# A Nanobody Against a Lactobacillales Alkylhydroperoxidase

Target, an alkylhydroperoxidase from Lactobacillales: MDEIKEFNPEVVKAFFALTEEITNEIDFSQREKELILIAMFLVNRGISGLNTHIHRALSAGASEEEIYHTILLGLPVVGITDVNLAFKEATKIFGEK

Starting nanobody: EVQLVESGGGQVETGGSLRLSCQASGSVSKILNMAWFRQRPGKEREFVATILWEDGSTTYGSSVKGRFTISRDNAKSTVYLQMNSLKPEDTAVYYCYAYWSFSESWGQGTQVTVSS

Predicted structure:
Amino acid sequence: MDEIKEFNPEVVKAFFALTEEITNEIDFSQREKELILIAMFLVNRGISGLNTHIHRALSAGASEEEIYHTILLGLPVVGITDVNLAFKEATKIFGEK
Amino acid sequence: EVQLVESGGGQVETGGSLRLSCQASGSVSKILNMAWFRQRPGKEREFVATILWEDGSTTYGSSVKGRFTISRDNAKSTVYLQMNSLKPEDTAVYYCYAYWSFSESWGQGTQVTVSS
Repeated sequence: MDEIKEFNPEVVKAFFALTEEITNEIDFSQREKELILIAMFLVNRGISGLNTHIHRALSAGASEEEIYHTILLGLPVVGITDVNLAFKEATKIFGEK
Repeated sequence: EVQLVESGGGQVETGGSLRLSCQASGSVSKILNMAWFRQRPGKEREFVATILWEDGSTTYGSSVKGRFTISRDNAKSTVYLQMNSLKPEDTAVYYCYAYWSFSESWGQGTQVTVSS
């Protein structure tokens, strides 16, 4: 979005206003919204947006286990390759133990 | 827009303590959560701690739990990271992070170096 924002900030502003209206009536917690978005990025937007939503989910109090299980929920839909890559990205953000 | 400025980094010996601060400015009423991440040399940014703005609850990365404490001062839109029992593995650039209105902000980072 940063490149699009520099090119046309009004498009980016309108995009986020739409997103805000979509979520105004929803009684999901921030943690719940971000876990759902992690799963959507397995399917619709791929790995490229995944790190952003993992950061947001962790900042909203989601556990490592919740995030791993959310990624695993995608397995029957997106397949093992995308799930395995997402698992590896999440592990990097959690930090090696 | 939310802007973040970290401070309090520095050099400390193993077993020592540091306290990091992060002050938020701009649209601070939109902040939903603030957190700390860190980037160790040659590694990706990893989660350290978060505090929820709504109820003050906290969570921690497993490598820092029991040693680090995140807290906030609501009056100043400021969060702190108290880092105790520091280890050489804690050497990193520490980034403040805020989630707000389907957006996020990162600070510029502050260096923490833990010597043997």

The site is largely helical. The nanobody's CDR1 and CDR2 loops meet the target's Gln30, Ser59 and Ala60, while CDR3 spans Thr19, Thr23, Glu34 and Arg56. Framework residues rest on the target's His55, Leu58 and the stretch around Ile93.

All structures and binding effects here are model predictions, and experiments might show otherwise. Numbering is sequential along each chain. Every substitution is in the binder, and each mutant is built from and compared with the incumbent, the best design so far.

## CDR3 position 99 and the surrounding loops

Once Leu32 to Tyr, Thr50 to His and Tyr99 to Phe are introduced, the predicted interaction weakens greatly. Originally, Leu32 lies against the target's Gln30, Thr50 hydrogen-bonds to the backbone of Ser59, and Tyr99 covers Gln30 and Arg56 while bonding to Glu34. The mutant has no reliable bound structure, so the cause cannot be traced.

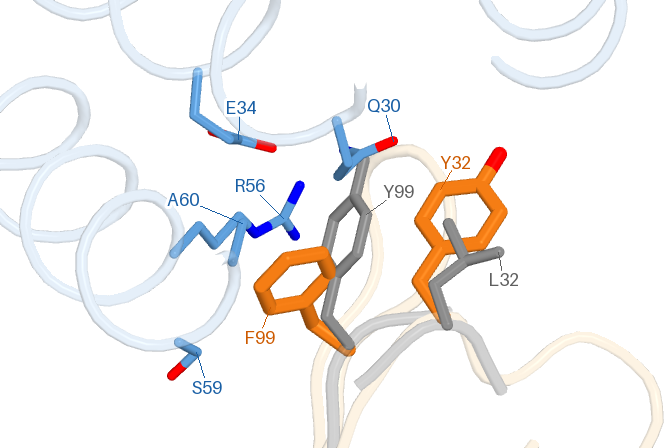
Tyr99 to Phe and Leu32 to Tyr, with old side chains gray, new ones orange, and target residues including Gln30, Glu34 and Arg56 blue. Here and below, any dashes link polar atoms that lie close in one sampled model; the text counts only contacts that most of the models share.

The mutant with Ala35 to Leu, Thr59 to Val and Tyr99 to Asn is predicted to associate far less readily. It too cannot be placed confidently. The binder's Ala35 and Thr59 only graze the target, although a leucine at 35 could crowd the target's Ser59.

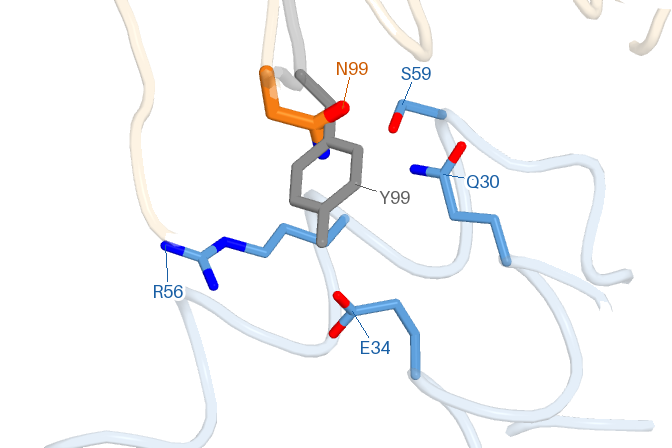
Tyr99 to Asn, overlaid on the earlier design's pose, near target Gln30, Glu34 and Arg56.

Leu32 to Glu, Tyr99 to Asn and Phe102 to Leu may leave the binder about equally potent in modelled binding. Glu32 scarcely reaches the target's Gln30, Asn99 trades the tyrosine's contacts for a hydrogen bond to Ser59, and Leu102 keeps Thr19 but loses Thr23. New bonds from the CDR3 backbone to Arg56 may compensate. Since Asn99 is tolerated here, the previous loss more likely involves binder position 35 or 59.

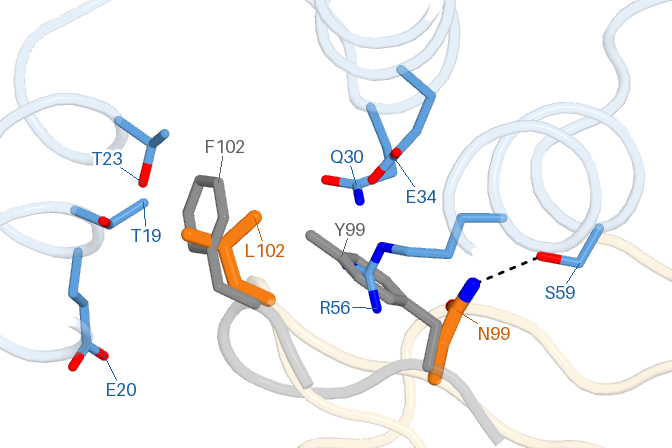
Phe102 to Leu and Tyr99 to Asn near target Thr19, Thr23, Arg56 and Ser59.

Leu32 to Ser, Asn33 to Leu and Tyr99 to Leu seem to diminish predicted affinity sharply. No dependable pose emerges. Asn33 normally hydrogen-bonds to the target's Gln30 and sits against Ser59, and a leucine side chain cannot supply that polar link.

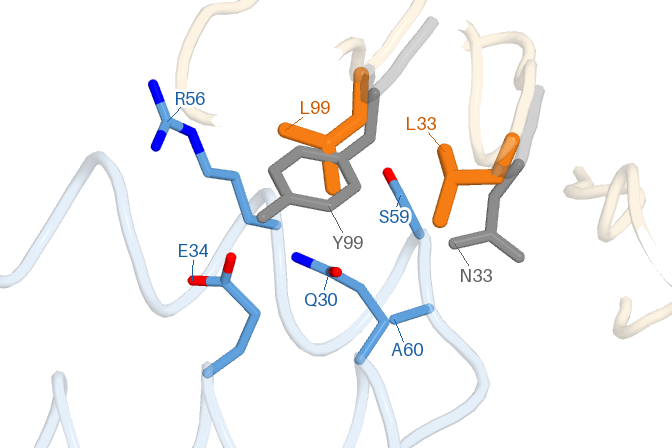
Tyr99 to Leu and Asn33 to Leu near target Gln30, Arg56 and Ser59.

With Leu32 to Gln, Tyr99 to Glu and Phe102 to Gly, the computed interaction persists much as before. Gln32 only brushes the target's Gln30. Glu99 bonds to Gln30 but approaches the like-charged Glu34, while Gly102 exchanges ring packing for a backbone bond to Arg56. Gains and losses plausibly cancel.

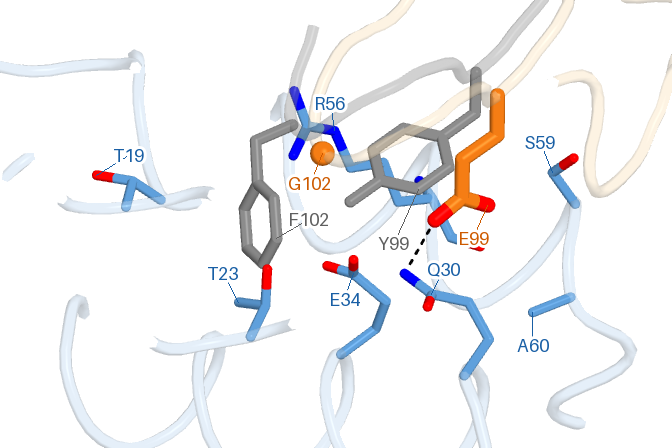
Tyr99 to Glu and Phe102 to Gly near target Thr19, Gln30, Glu34 and Arg56.

Carrying Asn33 to Phe and Tyr99 to Asn, the nanobody is expected to associate far less readily. Its position on the target becomes uncertain. Asn99 has been accommodated before, so suspicion falls on the bulky, nonpolar ring at 33.

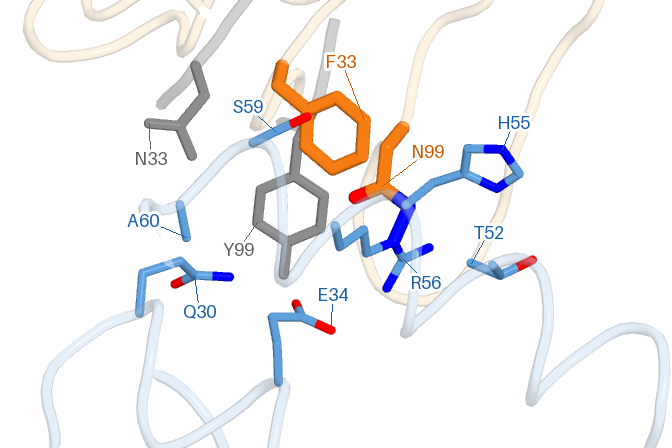
Tyr99 to Asn and Asn33 to Phe near target Gln30, Arg56 and Ser59.

## CDR2 and CDR3 around the target's Arg56 and Ser59

Leu52 to Gln and Tyr99 to Leu may render the binder more potent, according to the prediction. Gln52 preserves the packing on the target's Ala60 and adds a hydrogen bond to the backbone of Ser59, a residue that Asn33 now also bonds. Leu99 still covers Gln30 and Arg56, though its predecessor's bond to Glu34 disappears, as does the salt bridge from binder Glu104 to Arg56. The added bonds may outweigh these losses, but neither substitution is tested alone. This mutant becomes the incumbent.

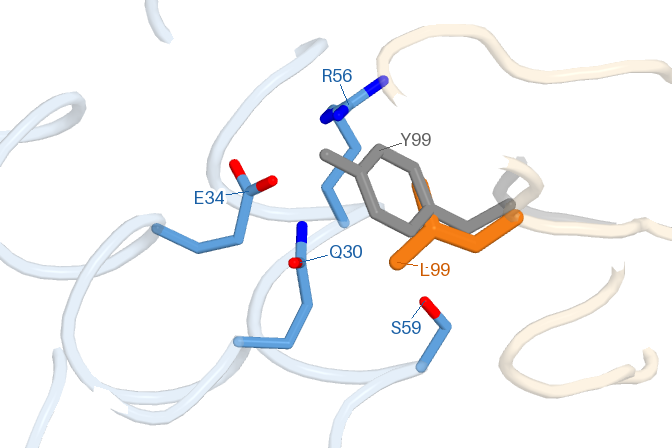
Tyr99 to Leu near target Gln30, Glu34, Arg56 and Ser59.

Leu99 to Glu and Phe102 to Ile seem to leave computed affinity intact. Glu99 gains a salt bridge to the target's Arg56 and a bond to Gln30, perhaps offset by repulsion from Glu34. Ile102 picks up Phe16 but gives up Thr23. Neither is retained.

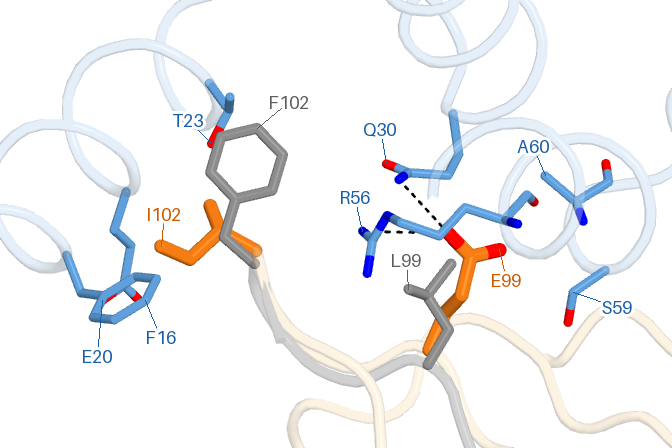
Phe102 to Ile and Leu99 to Glu near target Phe16, Glu20, Gln30 and Arg56.

After Leu32 to Ile and Tyr97 to Arg, the modelled interaction weakens drastically. No trustworthy complex results. Tyr97 lies across the target's His55, Arg56 and Ser59, so arginine would remove a ring and could bring two positive charges together.

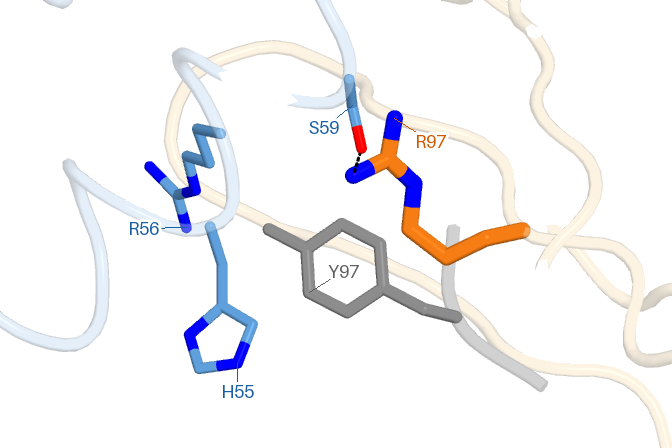
Tyr97 to Arg near target His55, Arg56 and Ser59.

The combination of Thr50 to Phe, Thr59 to Lys and Tyr97 to Asp is predicted to associate much less readily. Again the pose is unresolved. Phe50 lacks threonine's hydroxyl for bonding to the target's Ser59 backbone, and Asp97 offers little packing surface; either could matter.

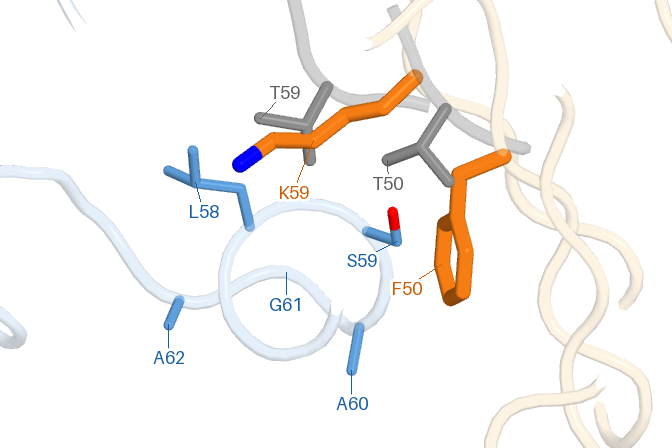
Thr50 to Phe and Thr59 to Lys near target Leu58, Ser59 and Gly61.

Thr50 to Leu and Ser103 to Glu may make the binder far less potent in predicted binding. The complex cannot be modelled reliably. Ser103 hardly touches the target's Arg56, whereas Thr50 both packs and bonds at Ser59, making it the likelier source.

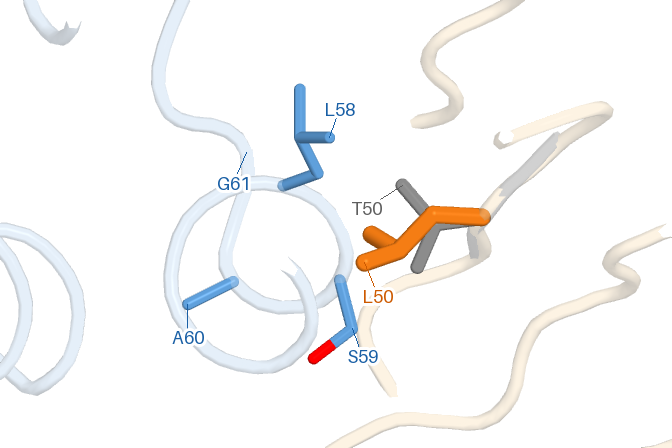
Thr50 to Leu, overlaid on the earlier design's pose, near target Leu58, Ser59 and Ala60.

## The CDR3 tip and the target's Phe16 to Thr23

Leu99 to Phe and Phe102 to Glu appear to leave predicted affinity about level. Phe99 covers the target's Gln30 and Arg56 as leucine does. Glu102 forms a salt bridge with Lys33 but surrenders packing on Thr19 and Glu20, apparently an even exchange. The incumbent stays.

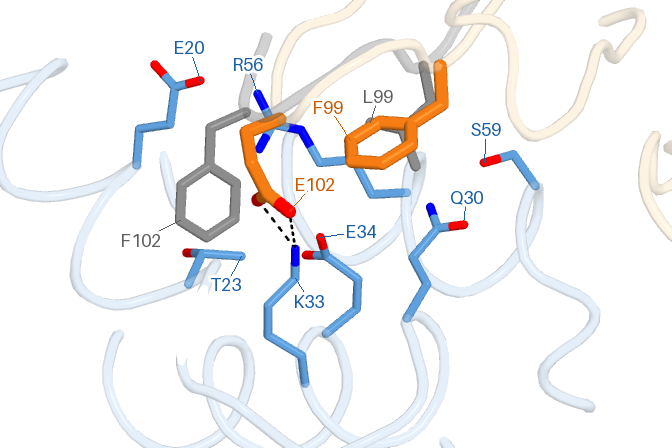
Phe102 to Glu and Leu99 to Phe near target Thr23, Gln30, Lys33 and Arg56.

Once Phe102 to Ala, Ser103 to Phe and Glu104 to Gly are introduced, the predicted interaction strengthens. The loop's ring moves along by one position: Phe103 packs on the target's Phe16 and Glu20, which serine did not. Ala102 still meets Thr19 and Thr23, and its backbone bonds to Arg56. Binder Ser101 gains a bond to Glu20, and the Arg45 backbone one to His55. Gly104 makes little contact but may let the loop settle. The three share the credit and pass into the new incumbent.

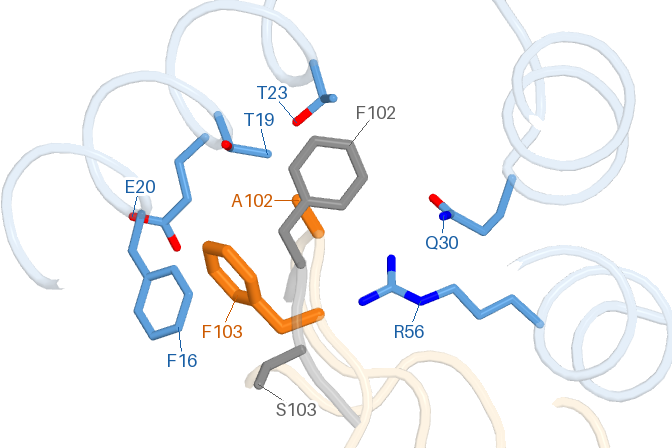
Phe102 to Ala and Ser103 to Phe near target Phe16, Thr19, Glu20 and Arg56.

The mutant bearing Leu99 to Tyr and Phe103 to Leu is expected to associate less readily. Tyr99 bonds to the target's Gln30 and Glu34, while Leu103 keeps Phe16 but loses Glu20. Reduced packing might be responsible; the extra hydrogen bonds evidently bring no net gain.

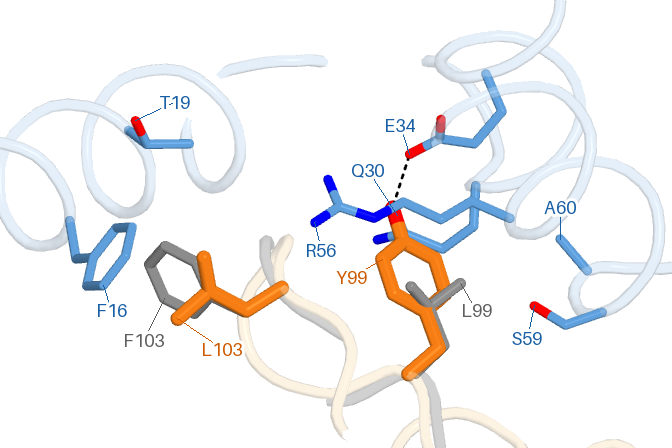
Leu99 to Tyr and Phe103 to Leu near target Phe16, Gln30 and Glu34.

Tyr97 to Phe and Phe103 to His may leave the binder equally potent in the model. Phe97 keeps the target's Arg56 and Ser59, suggesting that the hydroxyl is dispensable. His103 retains Phe16 but also loses Glu20, so that lost contact alone does not explain the preceding result. A flat ring may simply fit better than leucine. The incumbent stands.

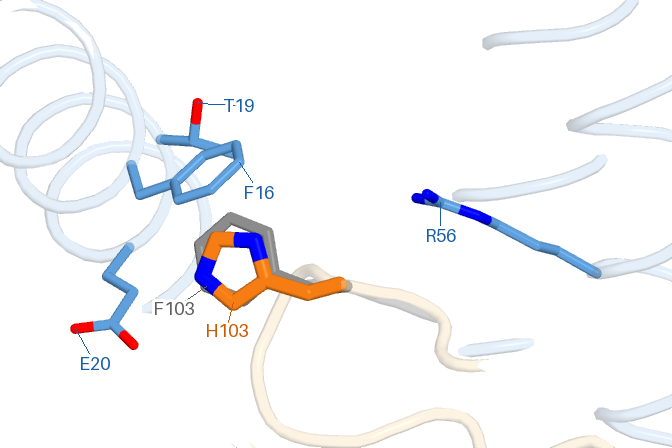
Phe103 to His near target Phe16, Thr19 and Glu20.

## CDR3 together with CDR1 and CDR2

Asn33 to Ser, Leu99 to Phe and Gly104 to Pro seem to diminish predicted affinity greatly. Yet Ser33 still bonds to the target's Ser59, and Phe99 keeps leucine's partners. The binder's Arg45 loses its bond to His55, but contacts hardly explain so large a drop. Proline may restrict the loop's shape.

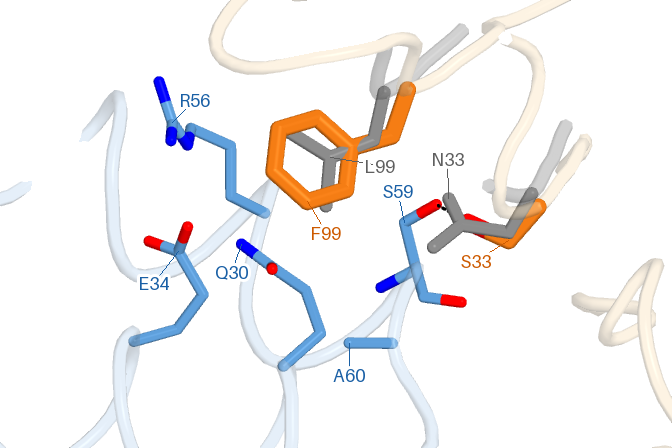
Leu99 to Phe and Asn33 to Ser near target Gln30, Arg56 and Ser59.

With Thr50 to Tyr and Ser101 to Asp, the computed interaction weakens severely. No credible pose is found. Tyrosine could crowd the target's Ser59, and aspartate would put a negative charge where serine bonds to Glu20.

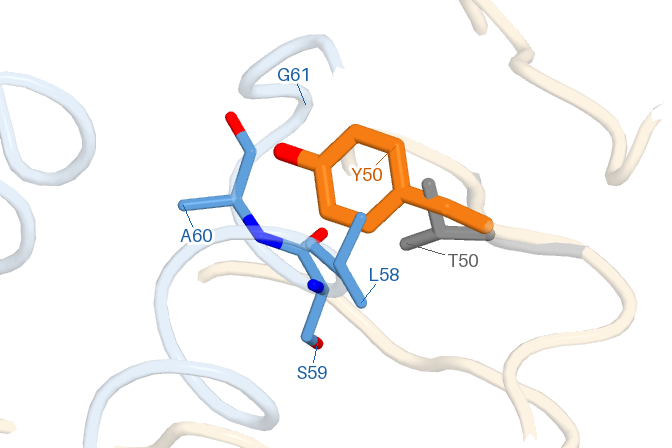
Thr50 to Tyr, overlaid on the earlier design's pose, near target Leu58, Ser59 and Ala60.

Asn33 to Leu, Tyr97 to His and Phe103 to Gln give a mutant predicted to associate far less readily. Leu33 touches the target's Ser59 and Ala60 without hydrogen bonding, His97 pulls away from Arg56 and Ser59, and Gln103 keeps only Phe16. Binder residues 32, 35 and 52 also lose packing, suggesting a general loosening.

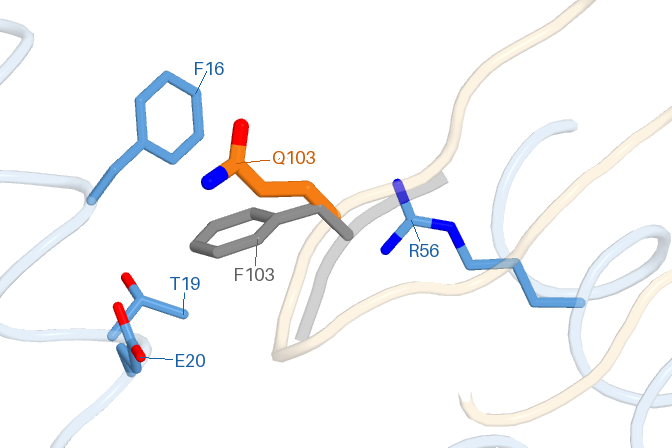
Phe103 to Gln near target Phe16, Thr19 and Glu20.

## The complete interface

The best design carries Leu52 to Gln, Tyr99 to Leu, Phe102 to Ala, Ser103 to Phe and Glu104 to Gly. It is predicted to bind far better than the starting nanobody, with moderate confidence in the modelled interface.

Final nanobody: EVQLVESGGGQVETGGSLRLSCQASGSVSKILNMAWFRQRPGKEREFVATIQWEDGSTTYGSSVKGRFTISRDNAKSTVYLQMNSLKPEDTAVYYCYALWSAFGSWGQGTQVTVSS

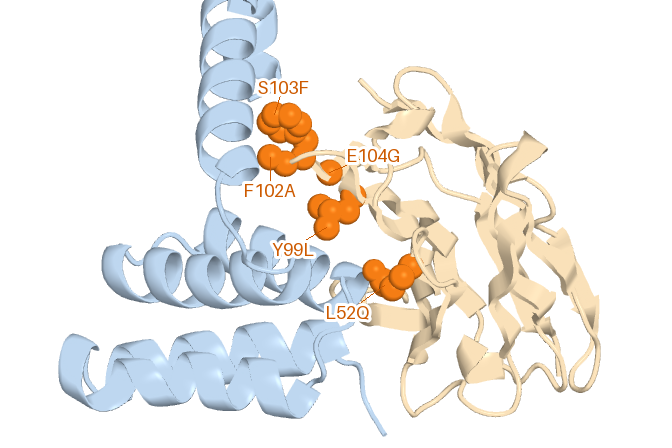
The final complex, with the target pale blue, the binder pale orange, and side chains that differ from the start as orange spheres.

The predictions favor polar partners around the target's Ser59: binder Asn33, Thr50 and Gln52. Every mutant altering position 33 or 50 fares far worse, although always alongside other substitutions. They also favor a six-membered aromatic ring at 97 against the target's Arg56 and Ser59, with framework Phe37, Phe47 and Trp106 left in place over His55 and Leu58.

At the CDR3 tip, the preferred arrangement is Ser101 bonded to the target's Glu20, a small residue at 102, a ring at 103 on Phe16, and glycine at 104. Position 99 is permissive, with leucine sufficient to cover Gln30 and Arg56, and new salt bridges from 99 or 102 bring no evident benefit. The changes to avoid, on this predicted evidence, are bulky or nonpolar replacements at 33 and 50, charge at 97, and possibly aspartate at 101 or proline at 104.